Q: How can an antibody cover a helical surface where greasy and aromatic side chains lie beside charged ones? The target is an HTH araC/xylS-type domain-containing protein from Prauserella muralis, and the binder is an antibody Fv.

Target: MSAMIGKDCGQPAVVLRAVRLMERDPRLGTEKLNALLREAGVGRAVFDDEFALYVGMAPYEYLRVLRLSQVHAELAAARPERTRPEAVARRWGFRYGTAFVRWYSQQFAELPAQTLRG

Starting design: VH: EVQLVESGGGLVQPGRSLRLSCAASGFTFFFYSMHWVRQVPGKGLEWVSGITHLSDEIGYVKSVKGRFTISRDNAKNSLYLQMNSLRAEDTALYYCVKLNKLLPGPPTGLSWGQGTLVTVSS VL: DIQMTQSPSTLSASVGDRVTITCRASQSIGNNLAWYQQKPGKAPKFLIYKASRLQRGTPSRFSGSGDGTEFSLTISSLQPDDFATYYCLEISSVALTFGQGTKVEIK

The two are predicted to dock like this:
């Protein structure tokens, strides 16, 4: 067992725990993330490096992808006449403007209004 | 451009083992559940196994449970299928498959590799 | 384990026909069912997800219905581009369970 410990070192547990928290709360704040890191005894710089390696993007980028996906899901399910894309975006922490529309269209290859109208 | 390249297939005797690999590129591998699907020539598609992005949920078709092990290495953008105690009925073309579904968004399709042939014969 | 059973296995039809393909799940899957079109030598594509929602790009002549264990795909007026093999597909958290397929052929 001990001869194999170094060869069997698995995926970074703190990154996996962080991903689960972010998926359950796509608006996860810095305080909750820092609490997780303190509990795990992991410095923020080490965490950011491991997260980028394992996930393929920075933590703040992953959170944004998750929040954009929530906006998309709400617009896709919504009734166009009762829904404003601006209100849905705001609910997920976005200011409705050129940056939001750019991020949204890069991720979904369509505009928010297009998702709403089907 | 999404690319999935399978390797590790071949001719083996019953009871032996093979390890299939799938190298992924052109997308953020971590985002997606990944699957192995097999097809006997002239027959339909059969899902073999699937694994979530965190490897925290894993599924197998009943006929391979206990013999096959799916795994992924997100740092290497790779998917694996360890196939032990192979039987003649496992003979098929094995595809690496990406389900095109961002969480929580709807699925938009499947992306397929070219397949790697596994032949189990005396 | 869920088993998906399609009928018919082969369907002969003419352009303009209304075509219906059915899919039965061995246990309830709610509305977690998709319809998948595959043609020889062509990229496969989803037509419908969540049993009845058209994927973007799916022509409006396609419709899906069903919930629980019984599902159908309907093509209201068959076009030449629709001759293909159609699969129902259950998508769960970790599985892709395919039906055996229905080949739609020219009569």
């Amino acid at each position: 067992m001990s001869a194999m410990i170094g060869k069997d070192c698995g995926q970074p547990a703190v990154v996996l725990r962080a991903v689960r928290l972010m998926e359950r709360d796509p608006r996860l704040g810095t305080e909750k993330l820092n609490a997780l890191l303190r509990e795990a005894g992991v410095g923020r710089a080490v965490f950011d490096d491991e997260f980028a390696l394992y996930v393929g993007m920075a933590p703040y980028e992953y959170l944004r992808v998750l929040r954009l996906s929530q906006v998309h899901a709400e617009l896709a399910a919504a009734r166009p006449e009762r829904t404003r894309p601006e209100a849905v975006a705001r609910r997920w922490g976005f200011r409705y403007g050129t940056a939001f529309v750019r991020w949204y269209s890069q991720q979904f290859a369509e505009l928010p209004a297009q998702t709403l109208r089907g | 451009e999404v690319q999935l390249v399978e390797s590790g297939g071949g001719l083996v005797q019953p009871g032996r083992s093979l390890r299939l690999s799938c190298a992924a590129s052109g997308f953020t591998f971590f985002f997606y559940s990944m699957h192995w699907v097999r097809q006997v020539p002239g027959k339909g598609l059969e899902w073999v196994s699937g694994i979530t992005h965190l490897s925290d949920e894993i599924g197998y078709v009943k006929s391979v449970k206990g013999r096959f092990t799916i795994s992924r290495d997100n740092a290497k953008n790779s998917l694996y299928l360890q196939m032990n105690s192979l039987r003649a009925e496992d003979t098929a073309l094995y595809y690496c498959v990406k389900l095109n579904k961002l969480l929580p968004g709807p699925p938009t399709g499947l992306s397929w590799g070219q397949g790697t042939l596994v032949t189990v014969s005396s | 384990d869920i088993q998906m059973t399609q009928s018919p296995s082969t369907l002969s039809a003419s352009v303009g026909d209304r075509v219906t393909i059915t899919c039965r799940a061995s246990q309830s899957i709610g509305n977690n069912l998709a319809w998948y079109q595959q043609k020889p030598g062509k990229a496969p594509k989803f037509l419908i997800y969540k049993a009845s929602r058209l994927q973007r790009g799916t022509p409006s002549r396609f419709s899906g219905s069903g919930d629980g264990t019984e599902f159908s795909l309907t093509i209201s007026s068959l076009q030449p581009d629709d001759f293909a093999t159609y699969y129902c597909l259950e998508i769960s958290s970790v599985a892709l369970t395919f039906g055996q397929g229905t080949k739609v052929e020219i009569k």

A: It must bury the greasy patches while giving the charges partners. All structures and binding changes here are predictions, not measurements. Numbering is sequential along each chain, without an antibody scheme.

Q: Would you expect glutamine in place of heavy-chain Asp56 to loosen the hold?

A: Yes, the predicted hold is far looser. Asp56, in CDR-H2, forms a salt bridge with target Arg20, and the mutant has no reliable pose. The negative charge probably matters.

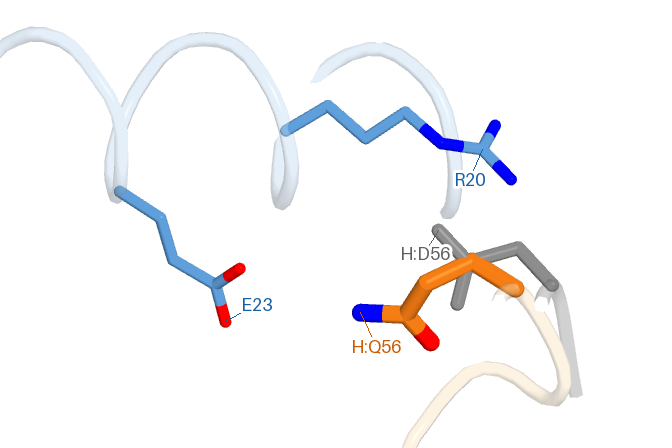
Glutamine (orange) in place of heavy-chain Asp56 (gray), overlaid on the earlier pose beside target Arg20 and Glu23 (blue). These views use one predicted model apiece and draw its polar contacts as dashes; some don't hold up in repeat predictions, and the text doesn't count them.

Q: Is the mutant with glutamine in place of heavy-chain Pro106 stronger or weaker than the working design?

A: Weaker, by prediction. This CDR-H3 proline rests against target His72, while the more flexible glutamine finds no lasting partner.

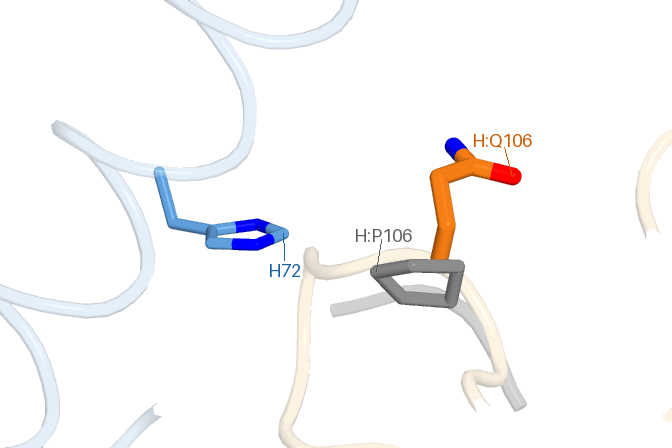
Glutamine in place of heavy-chain Pro106, with target His72.

Q: Is glycine in place of heavy-chain Asp56, with lysine in place of light-chain Arg53, bad news for binding?

A: Yes, very bad for predicted binding. Arg53, in CDR-L2, only grazes target Ala76 and Ala77. The mutant cannot be placed confidently; given the glutamine result, losing Asp56's salt bridge is the likelier cause.

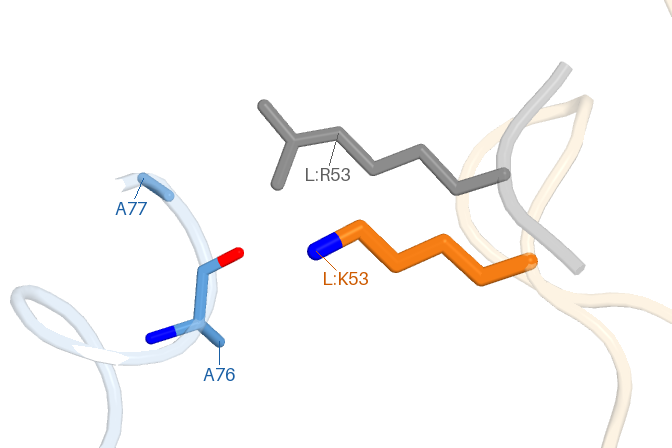
Lysine in place of light-chain Arg53, overlaid on the earlier pose beside target Ala76 and Ala77.

Q: Would lysine in place of heavy-chain His53 loosen the hold?

A: Yes, the modelled hold loosens. This CDR-H2 histidine lies against target Glu23 and hydrogen-bonds to it. Lysine makes a salt bridge instead, which apparently cannot replace the ring's fit.

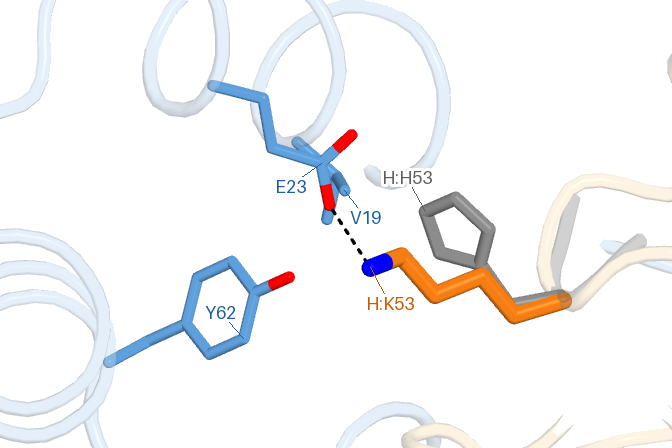
Lysine in place of heavy-chain His53, with target Val19, Glu23 and Tyr62.

Q: Is binding stronger or weaker with tryptophan in place of heavy-chain Phe30 and isoleucine in place of heavy-chain Leu54?

A: Far weaker, as computed. Phe30, in CDR-H1, touches target Val19, Tyr54, Val55 and Tyr62; Leu54, in CDR-H2, meets target Val19 and Arg20. No dependable pose emerges. Added bulk or altered branching could be responsible.

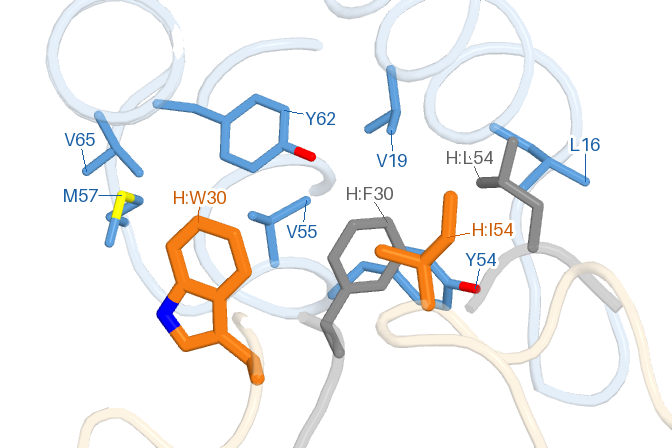
Tryptophan and isoleucine in place of heavy-chain Phe30 and Leu54, with target Val19, Tyr54, Val55 and Tyr62.

Q: Is leucine in place of heavy-chain Phe31, with methionine in place of heavy-chain Pro104, bad news?

A: Yes, predicted binding falls sharply. Phe31, in CDR-H1, sits against target Met57, Tyr62 and Val65, and Pro104, in CDR-H3, against target Ser69 and Gln70. The mutant's placement is uncertain, and this pair alone cannot assign blame.

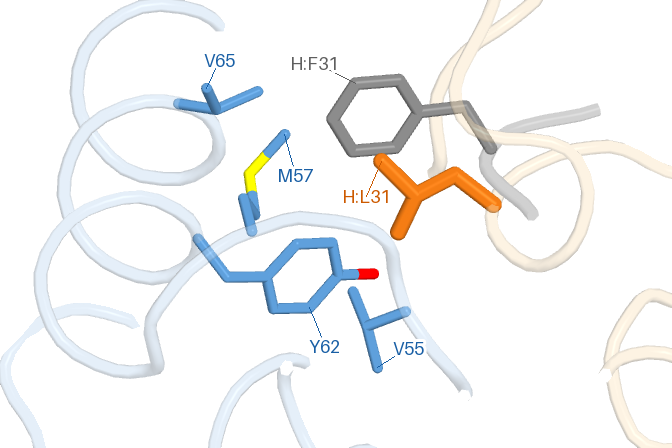
Leucine in place of heavy-chain Phe31, overlaid on the earlier pose beside target Met57, Tyr62 and Val65.

Q: Would methionine in place of heavy-chain Pro104 loosen the hold by itself?

A: No, the predicted hold tightens, and this becomes the working design. The contacts hardly explain why: methionine has no stable partner, and heavy-chain Leu103 loses its backbone hydrogen bond to target Ser69, though heavy-chain Ala75 gains contact with target Tyr54. The result points to leucine as the previous mutant's problem.

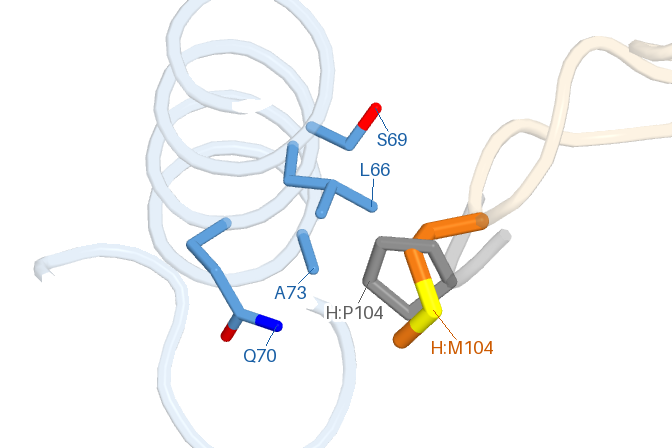
Methionine in place of heavy-chain Pro104, with target Ser69, Gln70 and Ala73.

Q: Is the mutant with proline in place of heavy-chain Leu54 and aspartate in place of light-chain Arg53 stronger or weaker?

A: Much weaker, by prediction. Leu54 touches target Val19, Arg53 has no consistent contact, and the mutant finds no convincing pose. Proline may distort CDR-H2, but the charge reversal could also contribute.

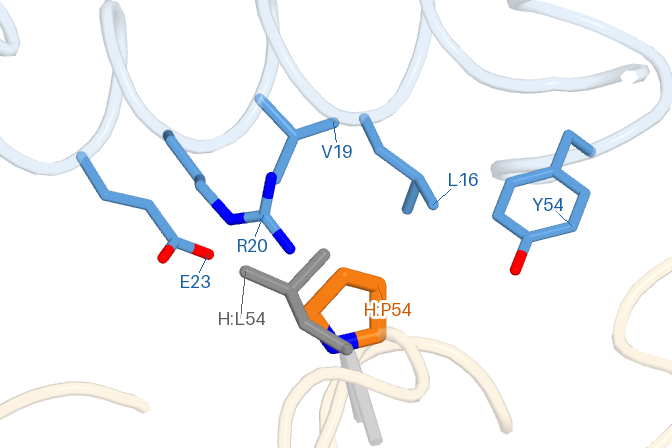
Proline in place of heavy-chain Leu54, with target Leu16, Val19 and Arg20.

Q: Is valine in place of heavy-chain Leu54, with glutamate in place of heavy-chain Leu102, bad news?

A: Yes, computed binding is far worse. The binder shifts, and valine trades target Val19 for Leu16, with a backbone hydrogen bond to target Gln11. In CDR-H3, glutamate trades target Gln107 for Phe108 and hydrogen-bonds to target His72. Burying its charge may be costly, though neither edit is isolated.

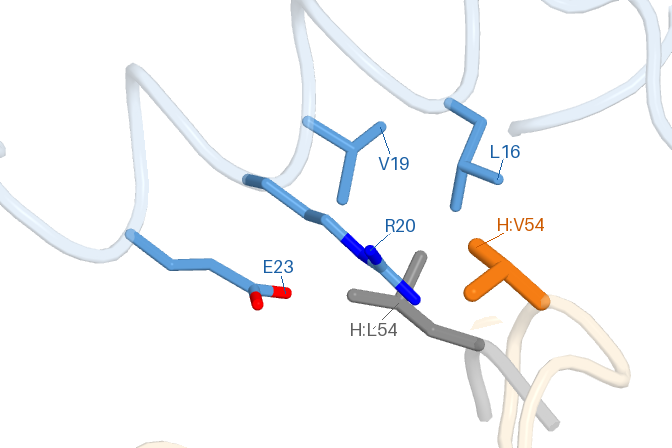
Valine in place of heavy-chain Leu54, with target Leu16, Val19 and Arg20.

Q: Would valine in place of heavy-chain Phe30, with proline in place of heavy-chain Met104, loosen the hold?

A: No, the modelled hold tightens, giving a new working design. Valine keeps target Val55 and Tyr62 but releases Val19, and proline meets target Ser69, Gln70 and Ala73. As the pose shifts, heavy-chain Thr28 hydrogen-bonds to target Gln107 and heavy-chain Phe31 reaches target Leu66, while heavy-chain Ala75 loses its contacts. Only valine now differs from the start, so its smaller size plausibly lets the binder settle better.

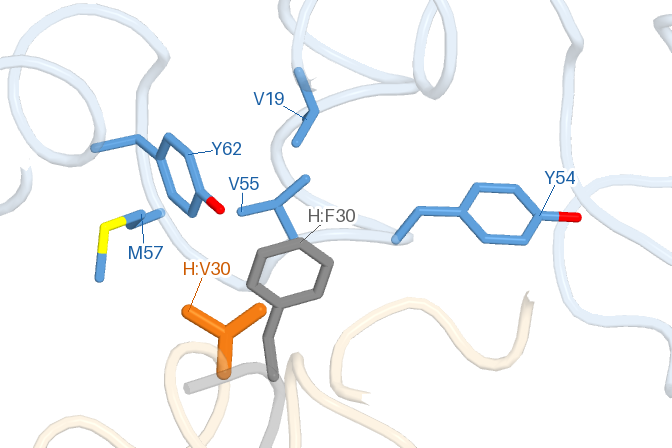
Valine in place of heavy-chain Phe30, with target Val19, Val55 and Tyr62.

Q: Is binding stronger or weaker with glycine in place of heavy-chain Leu102?

A: Weaker, as predicted. Leucine now lies against target Ser69 and Phe108, and glycine has no side chain to offer them. The binder moves, and heavy-chain Thr28 loses its hydrogen bond.

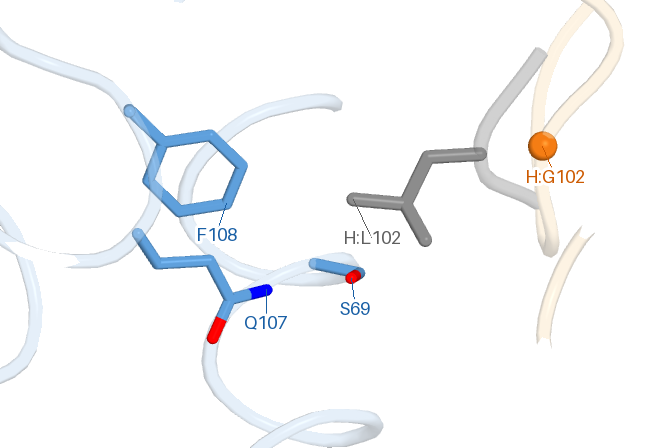
Glycine in place of heavy-chain Leu102, with target Ser69, Gln107 and Phe108.

Q: Is alanine in place of heavy-chain Val30, with asparagine in place of heavy-chain Pro104, bad news?

A: Yes, expected binding drops steeply. In an altered pose, alanine only brushes target Val55 and Met57, while asparagine leaves proline's site and skims target Glu23. Lost packing at either position could explain it.

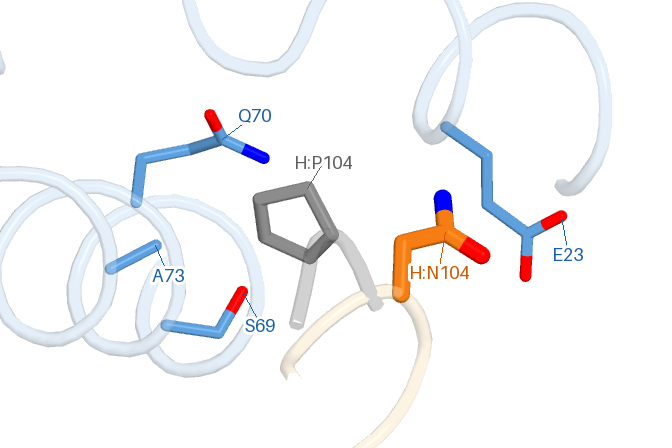
Asparagine in place of heavy-chain Pro104, with target Glu23, Ser69, Gln70 and Ala73.

Q: Would serine in place of heavy-chain Phe31 loosen the hold?

A: Yes, greatly, in the prediction. The ring nestles among target Met57, Tyr62, Val65 and Leu66, whereas serine scarcely reaches Val65. It seems too small and polar for this greasy patch.

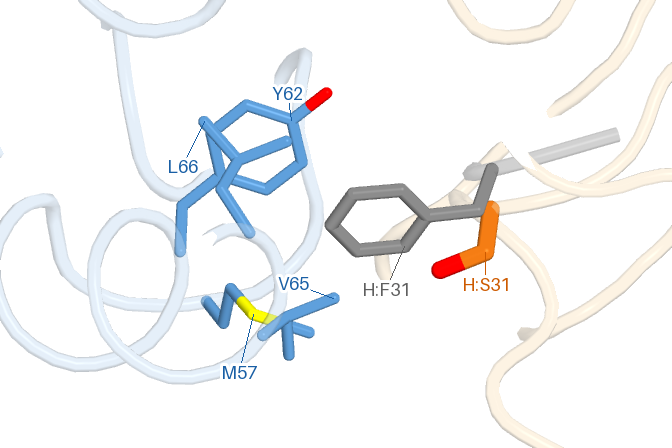
Serine in place of heavy-chain Phe31, with target Met57, Tyr62, Val65 and Leu66.

Q: Is the mutant with leucine in place of heavy-chain Thr28 and tryptophan in place of heavy-chain Phe31 stronger or weaker?

A: Far weaker, as modelled, with no trustworthy pose. Leucine's side chain cannot make threonine's hydrogen bond to target Gln107, and tryptophan may overfill phenylalanine's site. Either could matter.

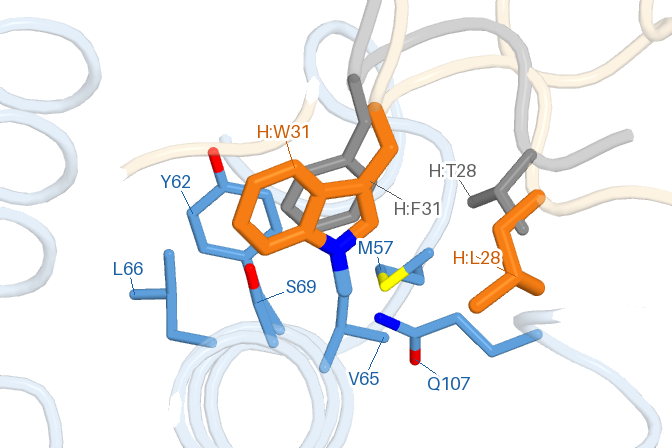
Leucine and tryptophan in place of heavy-chain Thr28 and Phe31, with target Met57, Tyr62, Val65 and Gln107.

Q: Is serine in place of heavy-chain Gly105 bad news?

A: No, it is good news for predicted binding, and serine joins the working design. Glycine makes no regular contact, and serine only grazes target His72 and Ala73. That explains little; serine may restrict CDR-H3's flexibility.

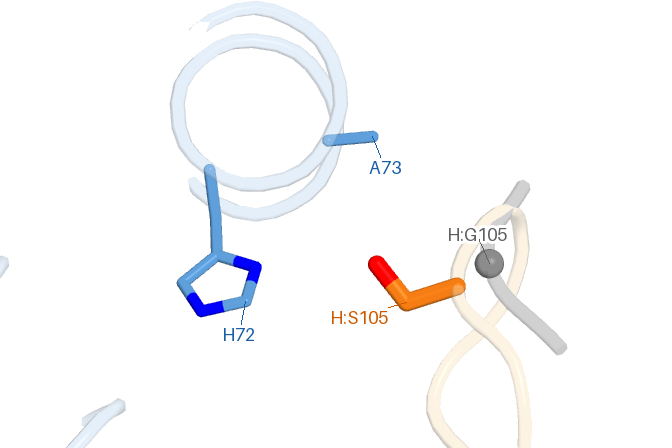
Serine in place of heavy-chain Gly105, with target His72 and Ala73.

Q: Would tyrosine in place of heavy-chain Thr28 loosen the hold?

A: No, the computed hold is about the same, and threonine stays. This CDR-H1 position exchanges its hydrogen bond for packing against target Met57, Val65 and Gln107, while heavy-chain His53 loses a hydrogen bond to target Tyr62. Gains and losses appear to cancel.

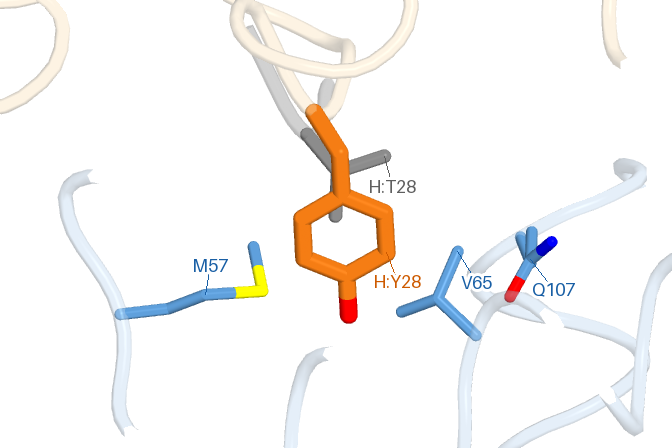
Tyrosine in place of heavy-chain Thr28, with target Met57, Val65 and Gln107.

Q: Which design is best overall?

A: The one with valine in place of heavy-chain Phe30 and serine in place of heavy-chain Gly105. It is predicted to bind far better than the start, with a confidently modelled interface.

Final design: VH: EVQLVESGGGLVQPGRSLRLSCAASGFTFVFYSMHWVRQVPGKGLEWVSGITHLSDEIGYVKSVKGRFTISRDNAKNSLYLQMNSLRAEDTALYYCVKLNKLLPSPPTGLSWGQGTLVTVSS VL: DIQMTQSPSTLSASVGDRVTITCRASQSIGNNLAWYQQKPGKAPKFLIYKASRLQRGTPSRFSGSGDGTEFSLTISSLQPDDFATYYCLEISSVALTFGQGTKVEIK

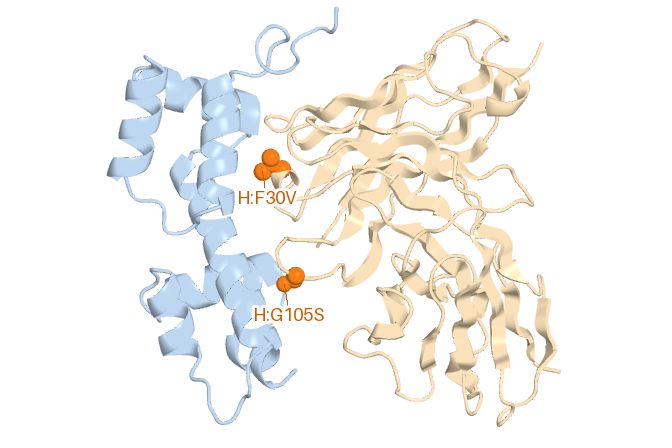
The final complex, with the target pale blue, the binder pale orange and side chains differing from the start as orange spheres.

Q: What does this target want from a binder?

A: The predictions favor an interface carried mostly by the heavy chain. Around target Tyr62, they favor compact valine at heavy-chain position 30 beside phenylalanine at 31. At the charged edge, they favor heavy-chain Asp56 for target Arg20 and heavy-chain His53 for target Glu23. In CDR-H3, they favor greasy Leu102 against target Phe108, serine at 105 and rigid Pro106 against target His72. Heavy-chain position 28 accepts threonine or tyrosine, and 104 accepts proline or, at least alongside Phe30, methionine.

In the heavy chain, they disfavor neutralizing Asp56, shrinking Phe31, stripping Leu102's side chain, lysine at 53 and glutamine at 106. Keeping heavy-chain Leu54 also looks prudent, though its replacements all come paired with other edits.